# Fitting a minibinder to a nucleotidyltransferase

How can a small helical protein grip a surface that mixes aromatic rings, exposed backbone and charges of both signs? This site on a nucleotidyltransferase family protein from the TACK group poses that problem to a 63-residue minibinder. All structures and changes in binding described here come from computation, not experiment.

Target sequence: MTSRKPTRKTVSGYTRFRNAQSVVPRLRKEPDELARKMLLIGYLTERLEREKPESVYIVSGQAIETYTAGQFRTGDIDIVTPDSKAAEEILKRIGFERERMIWLNKALGLAIHIVGLFAKNPEKARIIHAGPYKVRIVGVEDLIVDRLAAAKFWKSQVDLEQATALWKGFRSQIDLQYLRKRAKEEKVEDVLP

Starting binder: MLTKKQEEEVLWVINRAEFATARLYKLLRHYYENGSSPEKYKQTFENFLKYMKILYEDYEEIF

In silico complex, binder last:
């Protein structure tokens, strides 16, 4: 018989941040790395989407980590945004520093990589709720195609393993017609599972 | 002057190029940090060049 009484903890990081300067101090107190990531991206997304609604998406390795519940870990939080200049200004105000193409905060042990402009099909995206924030993550179908492209064109066995894991884990939820269309567009139809 | 369809296709090619560049950077950084062999660098650059050629061909087909 297992205990079903939860260990009570003071909820931290589940209310909106008051300002950019409050983000790092509060996130340092959050022991769950995935929660730190989602709250950080939630704040950034809310700020960016004031002018361009539904425009920020978690993609690539961070999307894999999130869908696989940490089975595949990533070093950087990969996002797309049409307004990288605004994103960079917000990251500076939060206390991130630029190192070439990556935005780092050593106190948090987090890095953000802006890797593109937009998600191909926002209708396939999923929404994660991080307290008061909504964070959009690229759809499983598009993520499978992305990983198959990496496997085929970059000869990456790890990316093939990730595509396979997504396929097996989400098979009943995958829109097969859409997946085939996207795979054809990216020239990976020949490697679909 | 691009048509609406051409404009969308060009933006998609740009988006794919950004993803490819980001991936190249992450791989090369990983190799440097882990003391990887020169062959890994060479293979990664060769794969990148092949992918850029595909993107260029896709770009040409827009017009």
């Amino acid at each position: 018989m297992t205990s079903r009484k939860p260990t009570r903890k003071t909820v931290s990081g589940y209310t909106r941040f008051r300002n950019a300067q409050s983000v790092v101090p509060r996130l340092r107190k959050e022991p769950d790395e995935l929660a730190r990531k989602m709250l950080l991206i939630g704040y950034l997304t809310e700020r960016l989407e004031r002018e361009k609604p539904e425009s920020v998406y978690i993609v690539s390795g961070q999307a894999i980590e999130t869908y696989t519940a940490g089975q595949f870990r990533t070093g950087d939080i990969d996002i797309v945004t049409p307004d990288s200049k605004a994103a960079e200004e917000i990251l500076k105000r939060i206390g991130f520093e630029r190192e070439r193409m990556i935005w780092l905060n050593k106190a948090l042990g987090l890095a953000i990589h802006i890797v593109g402009l937009f998600a191909k099909n926002p209708e396939k995206a999923r929404i994660i709720h991080a307290g008061p924030y909504k964070v959009r993550i690229v759809g499983v179908e598009d993520l499978i195609v992305d990983r198959l492209a990496a496997a085929k064109f970059w000869k990456s066995q790890v990316d093939l393993e990730q595509a396979t894991a997504l396929w097996k884990g989400f098979r009943s939820q995958i829109d097969l017609q859409y997946l085939r269309k996207r795979a054809k567009e990216e020239k990976v139809e020949d490697v679909l599972p | 002057m691009l048509t609406k369809k051409q404009e969308e296709e060009v933006l998609w090619v740009i988006n794919r190029a950004e993803f490819a560049t980001a991936r190249l950077y992450k791989l090369l950084r990983h190799y440097y940090e882990n003391g990887s062999s020169p062959e890994k660098y060479k293979q990664t650059f060769e794969n990148f060049l092949k992918y850029m050629k595909i993107l260029y061909e896709d770009y040409e087909e827009i017009f």

Every mutation is in the binder. Each mutant is built on and compared with the current lead, initially the starting design.

## Mutant 1

What does p.Phe48Tyr do in helix 2?

Result: The modelled interface deteriorates. Binder Phe48 rests against target Trp154, and the mutant has no reliable pose. The added hydroxyl may be hard to accommodate in this nonpolar contact.

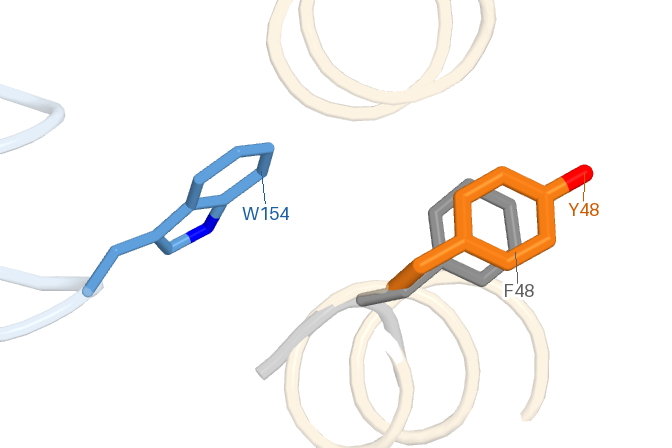
p.Phe48Tyr beside target Trp154, with the old side chain gray, the new one orange and target residues blue. These views use one predicted model apiece and draw its polar contacts as dashes; the discussion ignores those that don't recur across predictions.

## Mutant 2

How does p.Asn15His fare in helix 1?

Result: It is expected to hurt. Binder Asn15 touches target Leu117 and Phe118 and hydrogen-bonds to their backbone. The mutant cannot be placed with confidence; a bulkier ring probably fails to reproduce the amide's geometry.

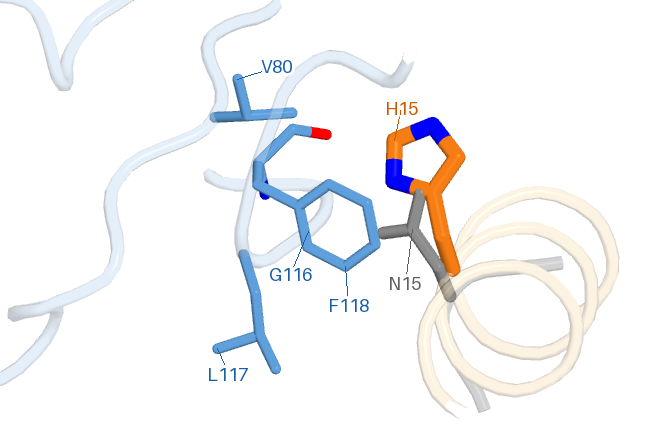
p.Asn15His near target Gly116, Leu117 and Phe118.

## Mutant 3

What follows from combining p.Ala20Gly and p.Arg23Asn in helix 1?

Result: The mutant is less likely to bind, by the model, and its pose is uncertain. Binder Ala20 only grazes target Trp154. Binder Arg23 lies against that ring and forms a salt bridge with target Asp159, despite the like charge of nearby target Arg147. Losing the bridge could matter, as could glycine loosening the helix.

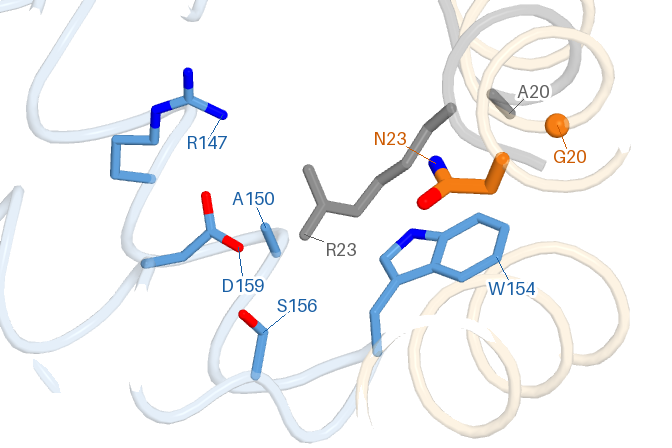
p.Ala20Gly and p.Arg23Asn overlaid on the earlier pose, near target Arg147, Trp154 and Asp159.

## Mutant 4

What happens with p.Phe19Met in helix 1 plus p.Asn47Ala in helix 2?

Result: The pair is expected to enhance affinity and becomes the current lead. Binder Met19 keeps phenylalanine's packing and backbone hydrogen bond with target Val115, but loses target Val59 and Val80. Binder Ala47 still touches target Trp154, giving up asparagine's hydrogen bond to its backbone and contact with target Phe153. These losses do not explain the gain, and neither mutation can be credited alone.

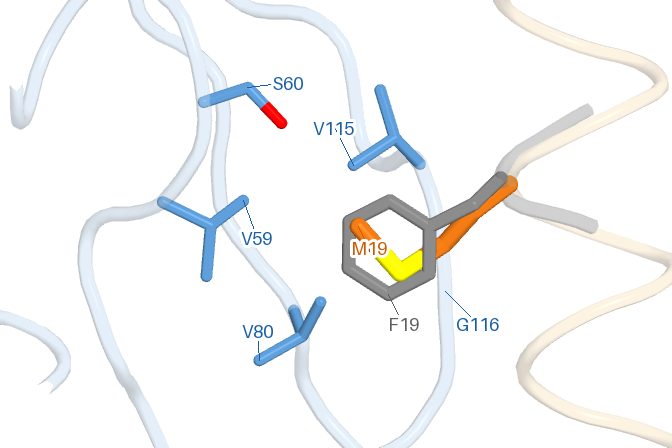
p.Phe19Met near target Val59, Val80 and Val115.

## Mutant 5

How do p.Asn15Met and p.Lys26Gln together affect helix 1's fit?

Result: Predicted affinity falls sharply, and no dependable pose emerges. Methionine's side chain cannot replace the hydrogen bonds from binder Asn15 to the target backbone. Binder Lys26 touches target His113 and forms salt bridges with target Asp76 and Asp78, which neutral glutamine cannot do. Either loss could be responsible.

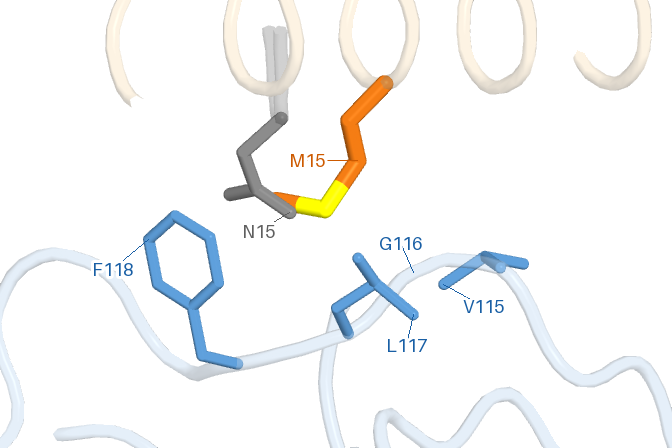
p.Asn15Met near target Leu117 and Phe118.

## Mutant 6

What is the effect of p.Trp12Lys with p.Met19Asn, both in helix 1?

Result: The model makes binding far less likely and settles on no trustworthy pose. Binder Trp12 lies against target Phe118 and Lys120, while binder Met19 meets target Val115. Both replacements sacrifice nonpolar surface, and the new lysine may repel target Lys120, but their effects cannot be separated.

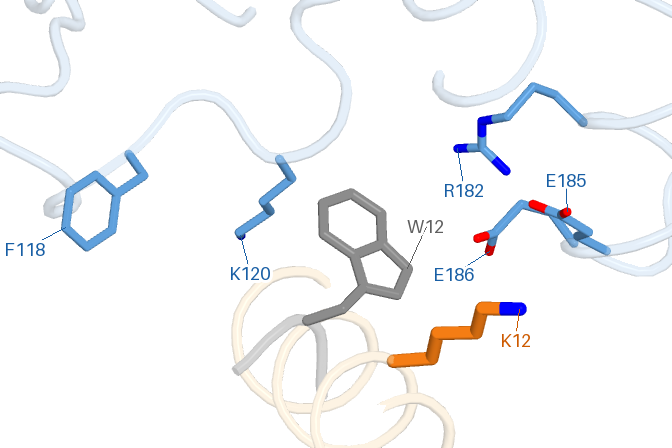
p.Trp12Lys near target Phe118, Lys120 and Glu186.

## Mutant 7

What does p.Glu18Tyr do in helix 1?

Result: The modelled interface improves greatly, making this the current lead. Binder Glu18 touches only target Gly116, whereas tyrosine spans target Val115, Gly116 and Leu117. A broad ring plausibly suits this uncharged stretch better than a carboxylate. The gain comes even though binder Met19 loses its backbone hydrogen bond to target Val115 in this model.

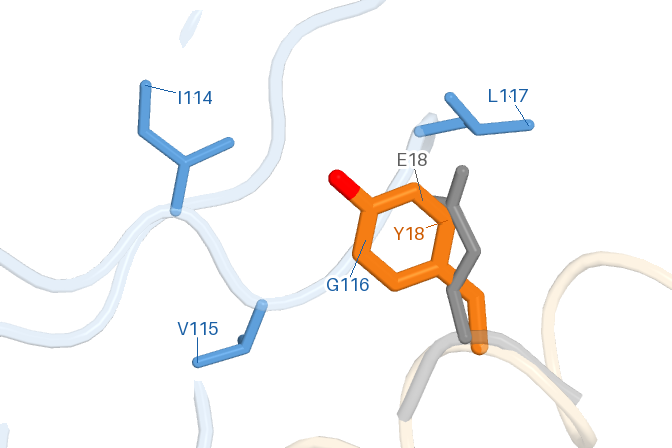
p.Glu18Tyr alongside target Val115, Gly116 and Leu117.

## Mutant 8

How does p.Trp12Tyr compare in helix 1?

Result: Predicted affinity is essentially unchanged, so the current lead stays. Like tryptophan, tyrosine contacts target Phe118 and Lys120 and hydrogen-bonds to target Glu186, which it also packs against. Either aromatic hydrogen-bond donor appears adequate.

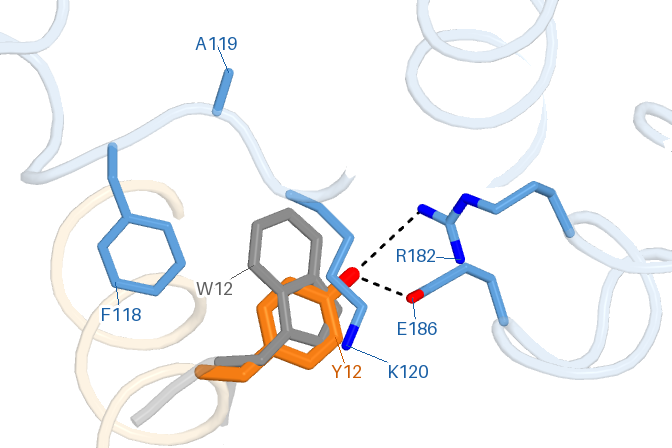
p.Trp12Tyr among target Phe118, Lys120 and Glu186.

## Mutant 9

What comes of p.Tyr25Val in helix 1 with p.Tyr51Phe in helix 2?

Result: The combination is expected to reduce affinity. Binder Tyr25 reaches target Met101 and Ile102, but valine reaches only Met101. Binder Phe51 preserves tyrosine's contact with target Phe153. Reduced coverage at position 25 is a plausible cause, although the missing hydroxyl at 51 may contribute.

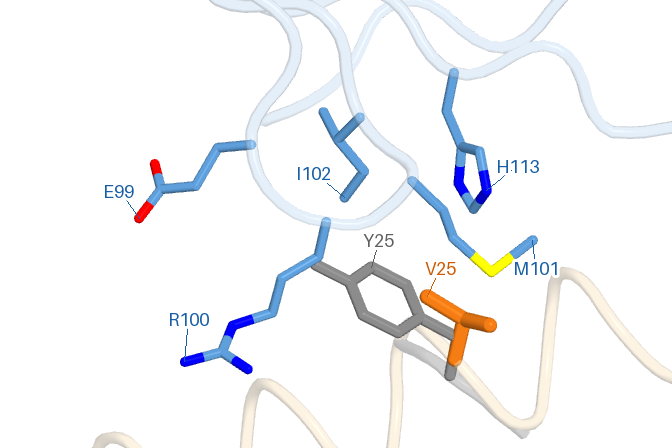
p.Tyr25Val near target Met101 and Ile102.

## Mutant 10

How does p.Arg16Asn fare in helix 1?

Result: It is expected to hurt badly. Binder Arg16 packs against target Glu186 and forms a salt bridge with it; short, neutral asparagine merely brushes target Lys120. Binder Trp12 also loses its hydrogen bond to Glu186, and binder Leu11 and Ala47 lose packing. New contacts, including a hydrogen bond from binder Tyr18 to the backbone of target Ile114, apparently cannot compensate.

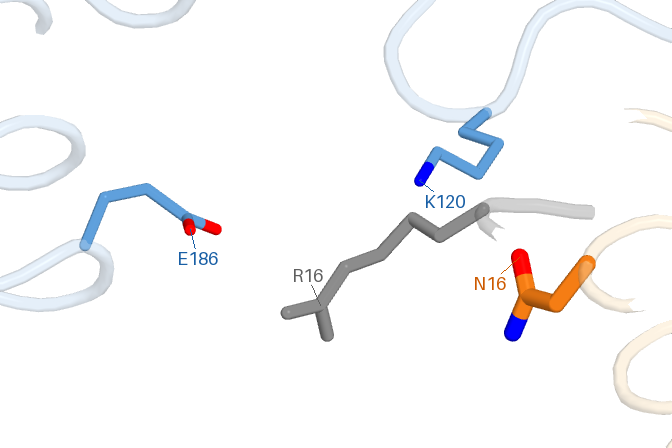
p.Arg16Asn near target Lys120 and Glu186.

## Mutant 11

What about p.Arg16Tyr at the same position?

Result: The modelled interface deteriorates severely. Tyrosine finds no lasting target contact, and binder Trp12 again loses its hydrogen bond to target Glu186. Binder Tyr18 gains contact with target Ile114, but binder Leu27 and Ala47 leave target Trp154. Bulk seems to be no substitute for positive charge here.

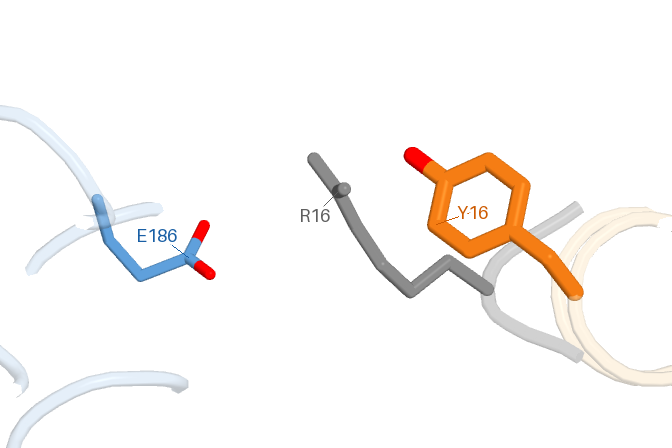
p.Arg16Tyr near target Glu186.

## Mutant 12

What do p.Leu11Ile and p.Arg29Gln do together in helix 1?

Result: Binding becomes less likely, by the model. Binder Ile11 retains leucine's contact with target Phe118. Binder Gln29 loses arginine's salt bridge with target Asp76 and only skims target Ile102. The lost charge pair is the more visible suspect, though the mutations are not tested separately.

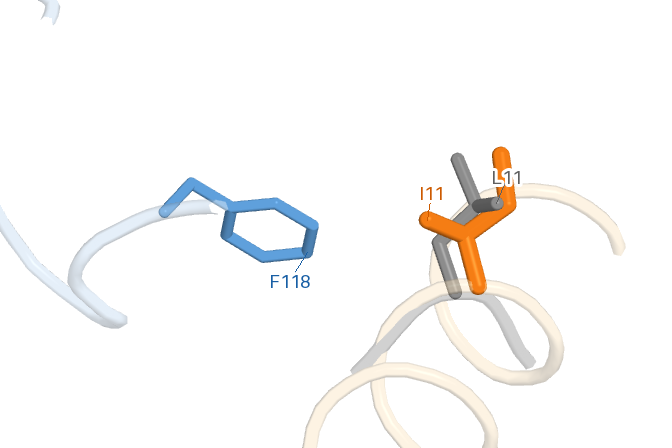
p.Leu11Ile beside target Phe118.

## Mutant 13

How does p.Arg16Lys compare in helix 1?

Result: It is expected to help and is carried into the current lead. Lysine keeps both the packing and the salt bridge with target Glu186. Together with the two neutral replacements, this suggests that positive charge matters here. The contacts do not show why lysine outperforms arginine.

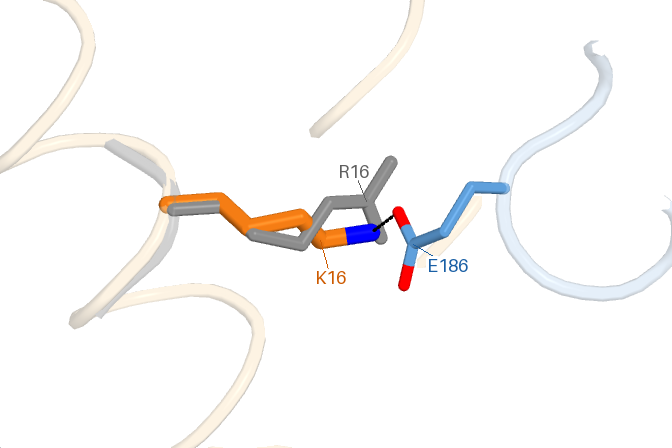
p.Arg16Lys beside target Glu186.

## Mutant 14

What is the effect of p.Tyr25Ser in helix 1?

Result: A large drop in affinity is predicted, with no reliable pose. In the current lead, binder Tyr25 lies against target Arg100 and Met101. Serine is probably too small to cover this loop, consistent with valine's reduced reach in mutant 9.

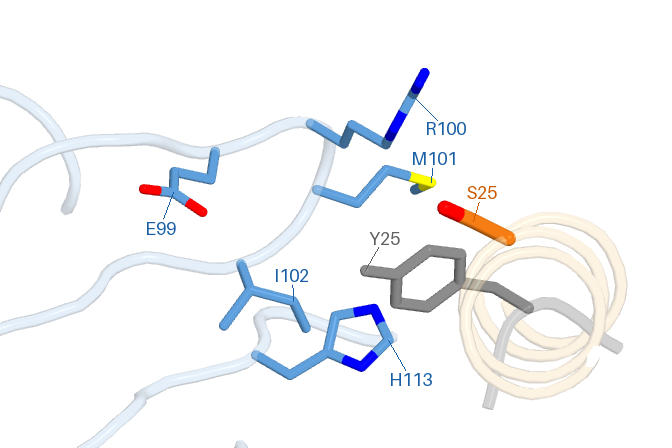
p.Tyr25Ser near target Arg100, Met101 and Ile102.

## Mutant 15

What does p.Leu24His do in helix 1?

Result: The modelled interface is about as good as before, and the mutation is not kept. Binder Leu24 scarcely meets target Trp154, and histidine makes no persistent target contact. Elsewhere, gains and losses may offset each other: binder Ala20 and Tyr51 meet Trp154 as binder Phe48 leaves it, and one salt bridge forms while another breaks.

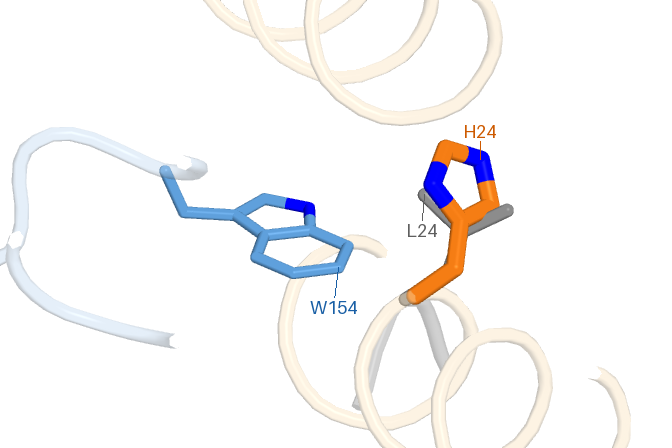
p.Leu24His near target Trp154.

## What this target wants

The best design is mutant 13, carrying p.Arg16Lys, p.Glu18Tyr, p.Phe19Met and p.Asn47Ala. Its interface is confidently modelled, and it is predicted to bind far better than the starting design.

Final binder: MLTKKQEEEVLWVINKAYMATARLYKLLRHYYENGSSPEKYKQTFEAFLKYMKILYEDYEEIF

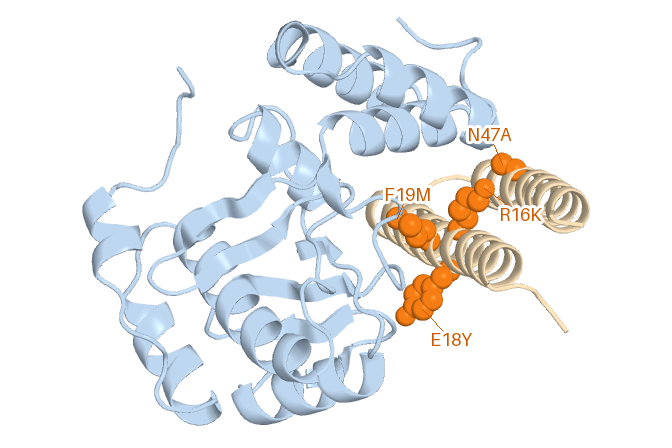
The final complex, with the target pale blue, the binder pale orange and side chains that differ from the start shown as orange spheres.

Along the target's Val115 to Phe118 stretch, the predictions favor binder Tyr18 for broad packing, Asn15 for backbone hydrogen bonds, and tryptophan or tyrosine at 12. They also favor the large ring of binder Tyr25 against target Met101. Nonpolar binder Leu27, Ala47 and Phe48 meet target Trp154, while binder Tyr51 and Ile54 cover target Phe153. Binder Met19 and Ala47 are supported only as a pair.

Among charges, the predictions favor a positive residue at binder position 16, preferably lysine, facing target Glu186. Evidence from double mutants also supports keeping binder Arg23, Lys26 and Arg29 opposite the target's aspartates. The changes to avoid, by the model, are neutralizing these charges, shrinking Tyr25, replacing Asn15 with a bulkier residue and adding a hydroxyl to Phe48.